Designing a minibinder against a Pseudomonadota thioesterase

A phenylalanine marks this site on a thioesterase from Pseudomonadota, sitting in a strand with helices nearby. The binder is a minibinder of 82 residues. All structures and binding outcomes here are computed predictions, with no affinity measurements behind them.

Target sequence: MTDLSIPSPHCDTLLVKPDWLDENGHMNVSFYSRAFDLGGEVFFRDCGIGWDYTREGFGTIFMTRCHFDFRRELMGGDPLLVTTRLIDWSPKLVHTYQALYHQDAGYFAASAEMLFIHVSFADRTSMEMSEQILARLEQIAAVHQMLPRPDNLGMQIEIRR

Starting binder: MKYVFRVEQETEDGKREVVMEIVLDEDKRTAIVEVDIKRDVEELAEKLEELVREMKAKGESPEMIALAIFILEMLLAKLRGQ

The predicted pose of the binder on its target:
């Protein structure tokens, strides 16, 4: 049963790694995507479509649209908080919003809004996620829909029905 | 500065269609990508590698090049099953 007293997104923490830095000690923009990917696994694993799902050959989620927003720089060794929330879903589609914060200072550094389609691993043909995955997405959505809408939810990424 | 990159591929009915579009906006600090799942992703990755090389040769900003590399790495990860 979900604790409904304090709704929250899925989250994970990371550090800005030395390999992610440019020559000035700033986190290179290209590695923001790495932080989102690493920090988001807790969400996808909870849905049953994380890295192990793909490695075991069940299927994959393929990103078909994304909108990234980069606001503030991060430095080597900075503690990061990555939040991931489900915005919408359908039997084949998952729409997420992720935010990246400096964990200690609390400022918003970047966001990633993404639309994924579930596909067969072998032929890139879309397929419905299992009833088990869909039921879990419904449970997560019930919690995440209580969160305030992100101010910069852009592009009008939507699941067309 | 705004950079728009489009890739076309031949469809099953012999027409050429845009199958990937990337919009990088340095002023807004945003990146937008749309890609068709039923296209040759390996060819898309090759075209992006060419784009990155061309951007470096032309002296495009490091931020724009980093965004293009981010997109390439995402496509390659999906091809490799990550």

That phenylalanine is target F62. At the start, the binder's third strand pairs through its backbone with target T64, C66, F68 and F70, while its second helix lies against target S30, S33, F62, M63 and F68. Each trial mutates the binder and is compared with the parent sequence, the best design up to that point.

1. Gain, loss or no change from I32H/E60G/K78R? Prediction: a large gain. On the pairing strand, I32 rests against target H67, whereas H32 hydrogen-bonds to the backbone of target C66. In the second helix, K78 gives up a hydrogen bond to the target I61 backbone and a contact with F62, and R78 lies along target W51, T60 and I61. Arginine's flat, charged tip may suit the tryptophan ring. Loop position 60 stays off the target. No mutation can be credited alone, and all three enter the parent sequence.

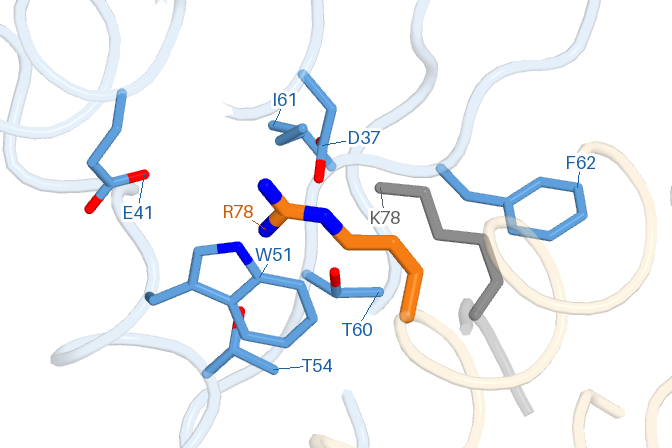
K78R near target W51, T60, I61 and F62, with the old side chain gray, the new one orange and target residues blue. Here and below, any dashes link polar atoms that lie close in one sampled model; only those that persist from model to model count as bonds in the text.

2. Is the interaction with the target likely to be reinforced by D40Q/A77W? Prediction: no, it is badly undermined. In the parent sequence, loop residue D40 forms a salt bridge with target R124, and A77 in the second helix only grazes target W51. The mutant cannot be placed reliably on the target, so the causes are inferred: glutamine lacks the charge for that bridge, and tryptophan may be too bulky.

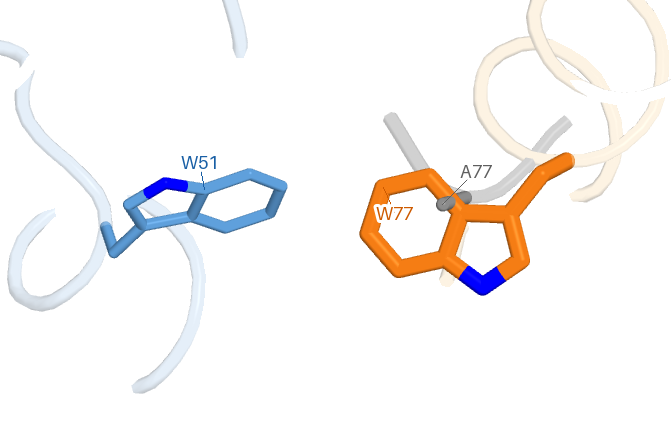
A77W beside target W51.

3. Does F70Y/G81S reduce how well the binder holds onto the target? Prediction: yes, the hold is greatly reduced. Binder Y70 touches target S33 and R34 just as the phenylalanine does. Near the binder's end, S81 brushes target T54 and F121 but loses glycine's faint contacts with W51 and R55. Binder M74 also leaves target D37. These modest shifts do not explain so large a drop.

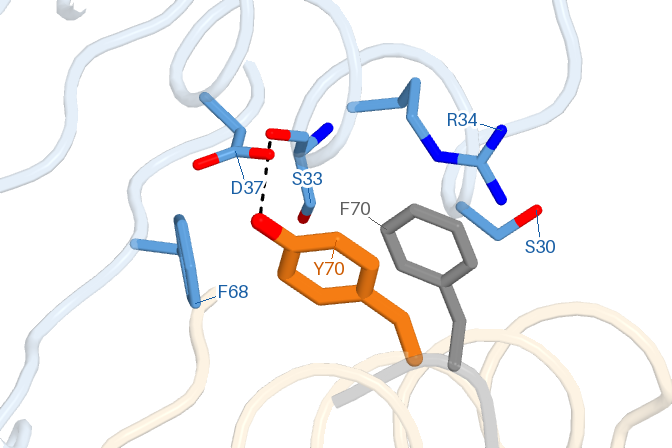
F70Y among target S30, S33, R34, D37 and F68.

4. Before E63R/A77K/L79F goes on the order sheet, does it hurt binding? Prediction: yes, binding suffers. All three lie in the second helix. E63 hydrogen-bonds to the backbone of target V29, a residue R63 hardly reaches. K77 gains a salt bridge with target D37, but F79 trades leucine's contact with target F62 for one with R124. The new charge pair apparently cannot offset what is lost.

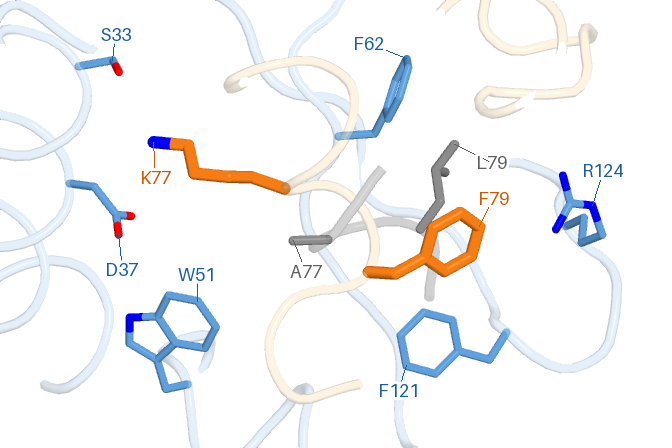
L79F and A77K near target D37, W51, F62 and R124.

5. Is T30W/A31L/M64V something I'd regret ordering? Prediction: probably, since binding gets much worse. On the pairing strand, W30 keeps threonine's contact with target H67 but loses D69, while L31 retains alanine's backbone hydrogen bond and contact with target F68. Helix residue V64 loses methionine's light touch on target V29. Binder R78 shifts from target W51 to D37. The larger strand residues may fit poorly, though neither is tested alone.

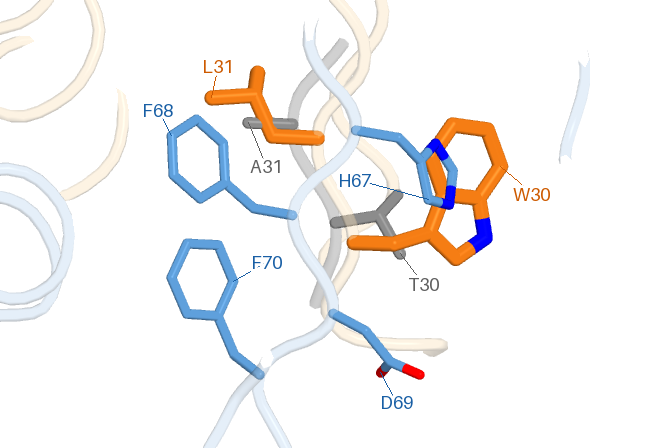
A31L and T30W facing target H67, F68, D69 and F70.

6. Gain, loss or no change from D40R/L75Y? Prediction: a large loss. Reversing the charge at binder position 40 removes the salt bridge with target R124, and R40 finds no lasting partner. In the helix, Y75 keeps leucine's contacts with target F62 and M63 and adds a hydrogen bond to the M63 backbone. Both replacements of D40 accompany large losses, suggesting that its negative charge matters, although each comes with another mutation.

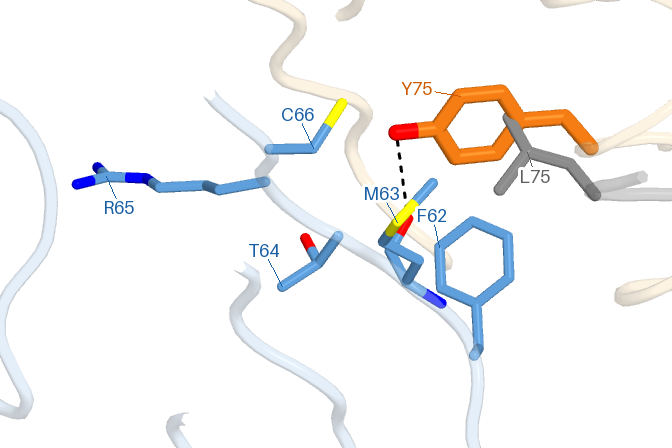
L75Y beside target F62, M63 and T64.

7. Is the interaction likely to be reinforced by A66N/A77F? Prediction: no, it is strongly undermined. These helix alanines scarcely reach the target, A66 near S30 and A77 near W51. N66 now hydrogen-bonds to target N28, and F77 presses against target D37 and W51. Meanwhile, binder E63 loses its contact with target V29, and binder L67 with target S30. Larger side chains may push the helix out of place, which would fit the losses with tryptophan and lysine at 77 too.

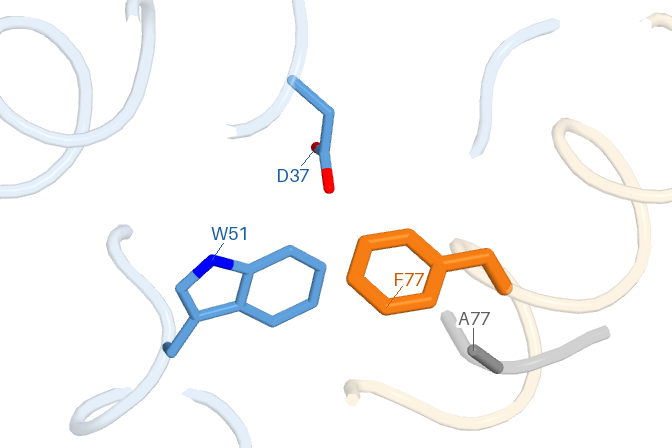
A77F beside target D37 and W51.

8. Does E34D/L67G/G81A loosen the hold on the target? Prediction: yes, severely. In the parent sequence, strand residue E34 lies against target R65, helix residue L67 covers target V29, S30 and F70, and G81 sits loosely near target W51 and R55. No dependable complex emerges for the mutant. Glycine at 67 removes a hydrophobic side chain and tends to destabilize helices, making it a plausible cause, but the shorter D34 or the added methyl at 81 could contribute.

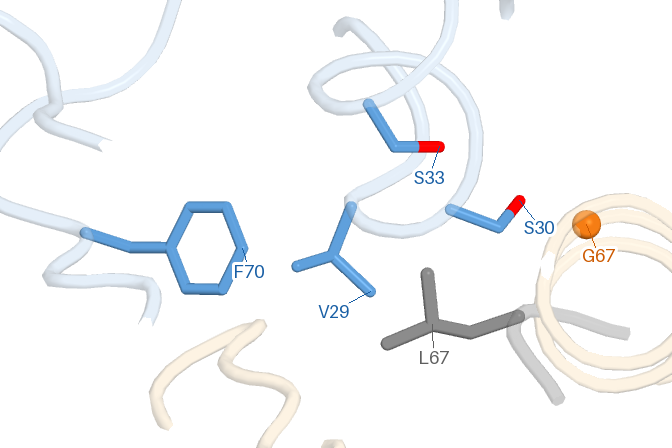
L67G opposite target V29, S30, S33 and F70.

9. Before ordering I37E/Q82E, should I expect it to hurt binding? Prediction: yes, considerably. Loop residue I37 nestles against target F62 and I117. E37 keeps I117 but exchanges F62 for T64, placing a charge beside a largely nonpolar patch, which is probably costly. At the binder's tip, E82 loses glutamine's faint contacts with target W51 and R55.

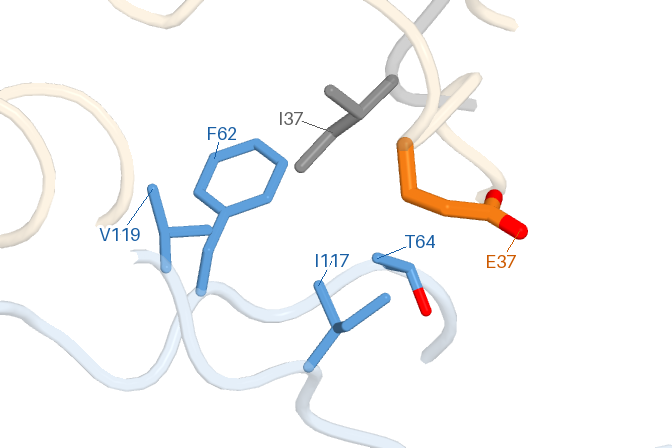
I37E near target F62, T64, I117 and V119.

10. Would I regret ordering F70E/Q82E? Prediction: no, it improves binding. Binder F70 lies against target S33 and R34; E70 contacts S30 and R34 and forms a salt bridge with the arginine. An acid plausibly suits this polar, positively charged spot better than either aromatic ring. E82 skims target W51 and R55 much as glutamine does, so position 70 is the likelier source of the gain, though it is not isolated. Both mutations join the parent sequence.

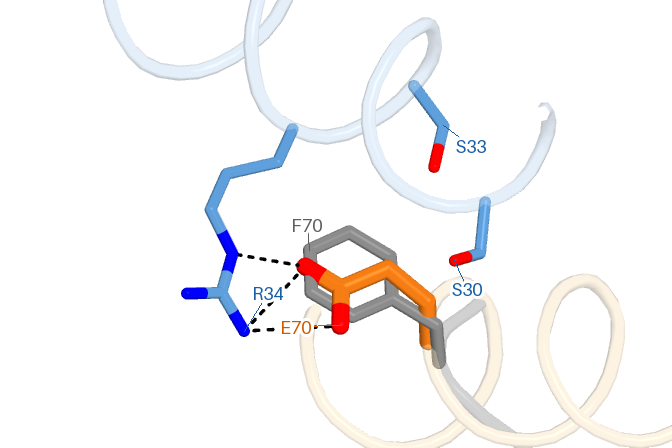
F70E beside target S30, S33 and R34.

11. Gain, loss or no change from E21D/G59S? Prediction: a gain. Neither position 21, in the binder's second strand, nor position 59, in a loop, makes sustained contact with the target before or after. Elsewhere, binder H32 gains a hydrogen bond to target H67 and binder M64 reaches target F70, while binder T30 leaves target H67. Any effect is presumably indirect, and the contacts do not reveal how it arises. Both mutations are carried forward.

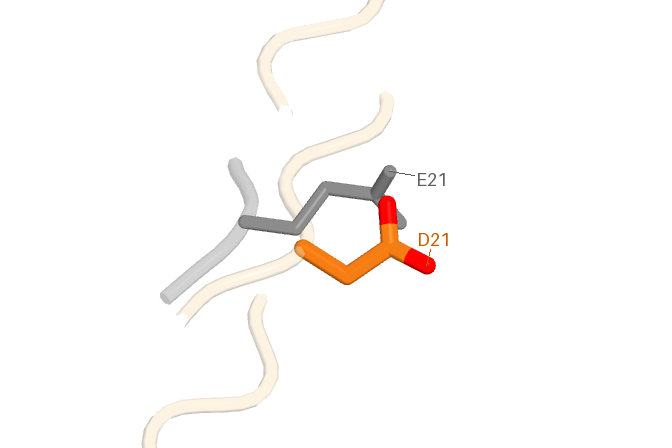
E21D, with no target residue close enough to be drawn.

12. Is the interaction likely to be reinforced by A31L/A66L/G81E? Prediction: no, it is greatly undermined. L31 loses alanine's backbone hydrogen bond and contact with target F68, merely brushing C66, and neighboring binder H32 loses its hydrogen bonds to target C66 and H67. L66 stays as marginal to target S30 as alanine is, while E81 makes fuller contact with target T54 and R55 than glycine does. Disrupted strand pairing probably outweighs that addition.

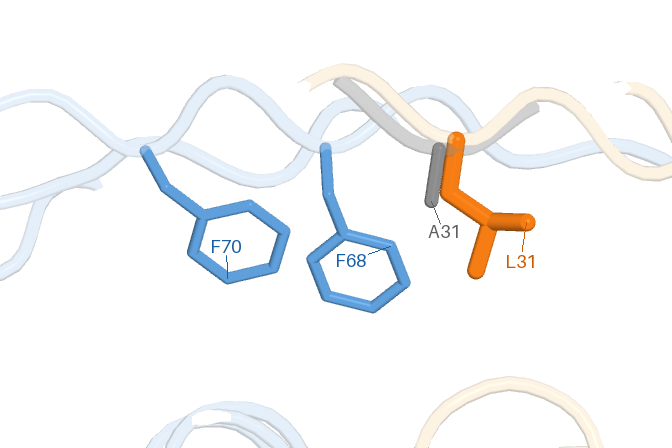
A31L near target F68 and F70.

13. Does V35N/L79T weaken the binder's hold? Prediction: yes, sharply. Strand residue N35 preserves valine's contact with target F62 and backbone bond with T64, adding a hydrogen bond to the target M63 backbone. However, T79 only grazes target F62, which leucine contacts well. Binder I37 also leaves that ring, and binder E34 loses a salt bridge with target R65. Polar replacements seem a poor match for the surroundings of F62.

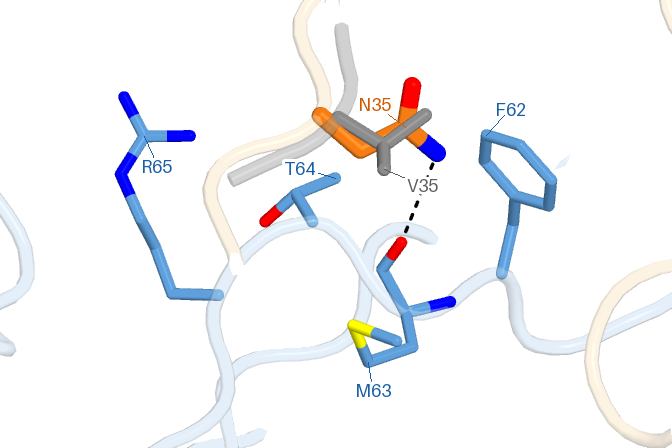
V35N alongside target F62, M63, T64 and R65.

14. Before M74Q/L75K goes on the order sheet, does it hurt binding? Prediction: yes, binding suffers badly. In the second helix, M74 lies against target S33 and D37; Q74 keeps D37 and hydrogen-bonds to S33. K75 retains leucine's contact with target F62 but loses M63. Putting a charge between those nonpolar side chains probably costs more than the hydrogen bond returns, though losing the methionine may also matter.

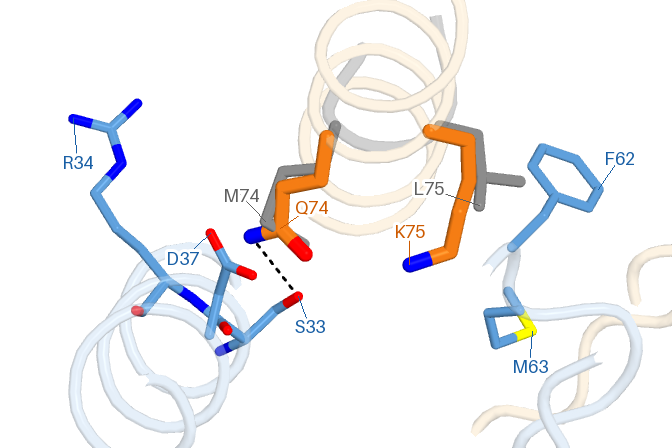
M74Q and L75K near target S33, D37, F62 and M63.

15. Is A31L/E70K an order I'd regret? Prediction: probably, as binding gets far worse. Here L31 keeps alanine's backbone bond and contact with target F68. K70 touches target S30 and F31 but loses glutamate's salt bridge with R34, which a lysine would tend to repel. Charge reversal is a reasonable explanation, but every design carrying A31L also fares much worse, so the blame cannot be divided.

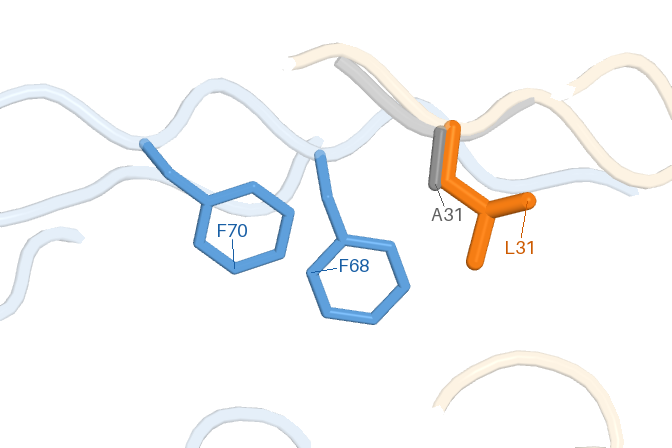
A31L facing target F68 and F70.

16. Gain, loss or no change from E70D/R78V? Prediction: a loss. D70 hydrogen-bonds to target S30 but lacks glutamate's salt bridge with R34, perhaps because it is shorter. In the current parent sequence, R78 forms a salt bridge with target D37 and leans on W51; V78 gives up both and touches target F62 instead. Reach, as well as charge, seems to matter along this helix.

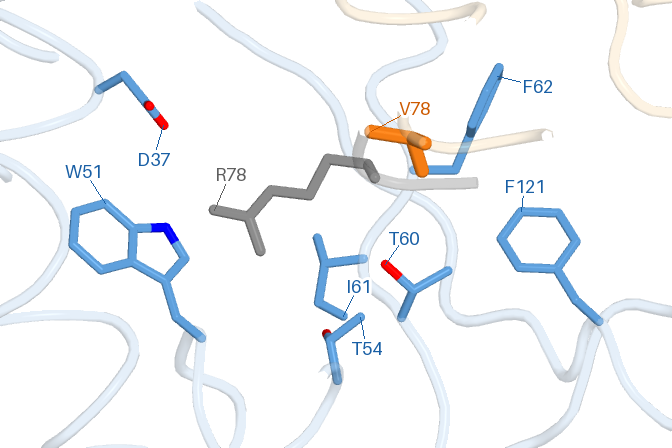
R78V near target D37, W51 and F62.

17. Is the interaction likely to be reinforced by L44W/M74E/R78W? Prediction: no, it is heavily undermined. In the first helix, W44 loses leucine's contact with target F62. E74 loses methionine's contacts with target S33 and D37, possibly repelled by the aspartate. W78 abandons target D37 and W51 for T60, F62, V119 and R124, and the salt bridge from binder E70 to target R34 disappears. The tryptophan's new contacts evidently do not compensate.

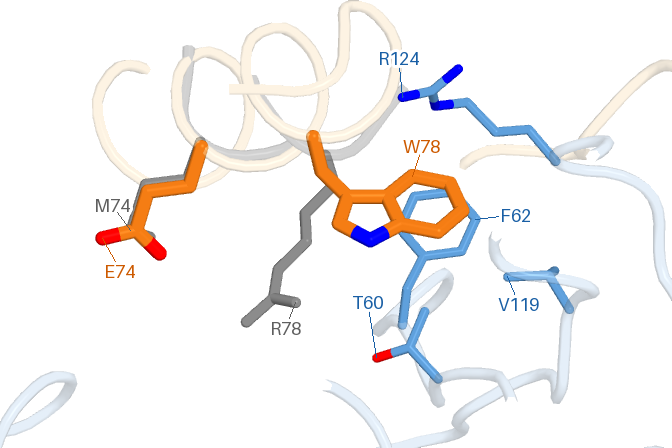
R78W and M74E, with the old binder laid onto the new pose, and target T60, F62, V119 and R124.

18. Does L67I/L79F reduce the hold on the target? Prediction: yes, by a wide margin. I67 keeps leucine's contacts with target V29 and S30 but misses target F70, as binder M64 now does too. F79 still touches target F62, while adjacent binder R78 loses its salt bridge with target D37. Both mutations are hydrophobic, so shape is the likely issue: isoleucine branches closer to the backbone, and phenylalanine is bulkier.

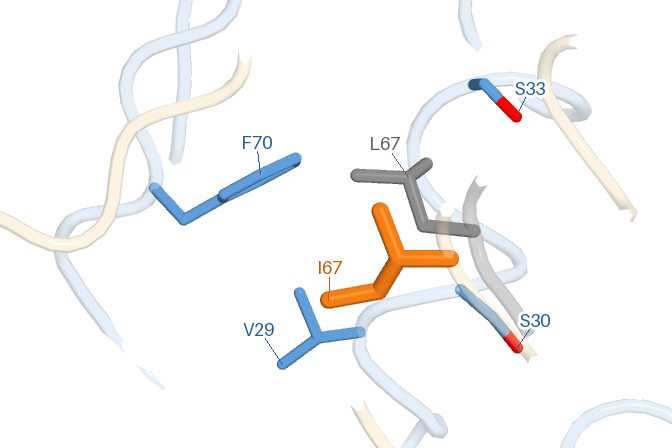
L67I opposite target V29, S30, S33 and F70.

The best design comes from trial 11 and carries E21D/I32H/G59S/E60G/F70E/K78R/Q82E. It is predicted to bind far better than the starting binder, with a confidently modelled interface.

Final binder: MKYVFRVEQETEDGKREVVMDIVLDEDKRTAHVEVDIKRDVEELAEKLEELVREMKAKSGSPEMIALAIEILEMLLARLRGE

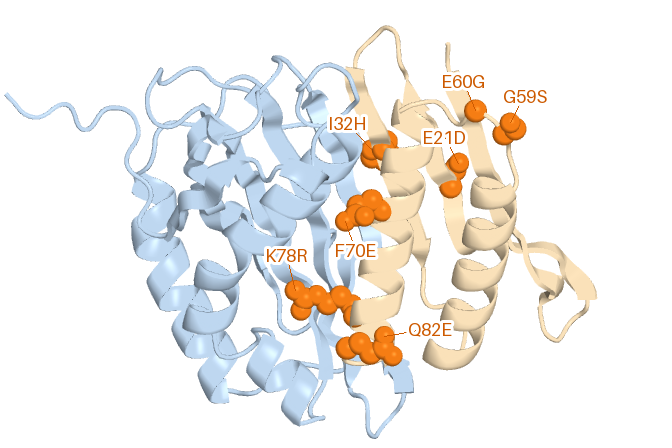
The final complex, with the target pale blue, the binder pale orange and side chains that differ from the start as orange spheres.

What does this target want from a binder? Since mutations are tested in groups, the preferences are inferences. The predictions favor an intact strand pairing, with the backbone of binder R29, A31, V33 and V35 bonded to target F70, F68, C66 and T64. Along that strand, they favor a small residue at 31 and a hydrogen-bonding histidine at 32.

They also favor hydrophobic cover for target F62 from binder V35, I37, L44, L75 and L79, with leucine at 67 reaching target V29 and F70, and methionine at 74 against target S33 and D37. Around this core, the modelled interface matches charges: binder E34 with target R65, D40 with target R124, E70 with target R34, and R78 with target D37, beside W51.

The predictions argue against polar or charged residues around target F62, against reversing or shortening the paired charges, and against enlarging binder A31, A66, A77 or G81. Even similar hydrophobic replacements at 67 and 79 call for caution, and an added contact is a poor bargain when it displaces those already in place.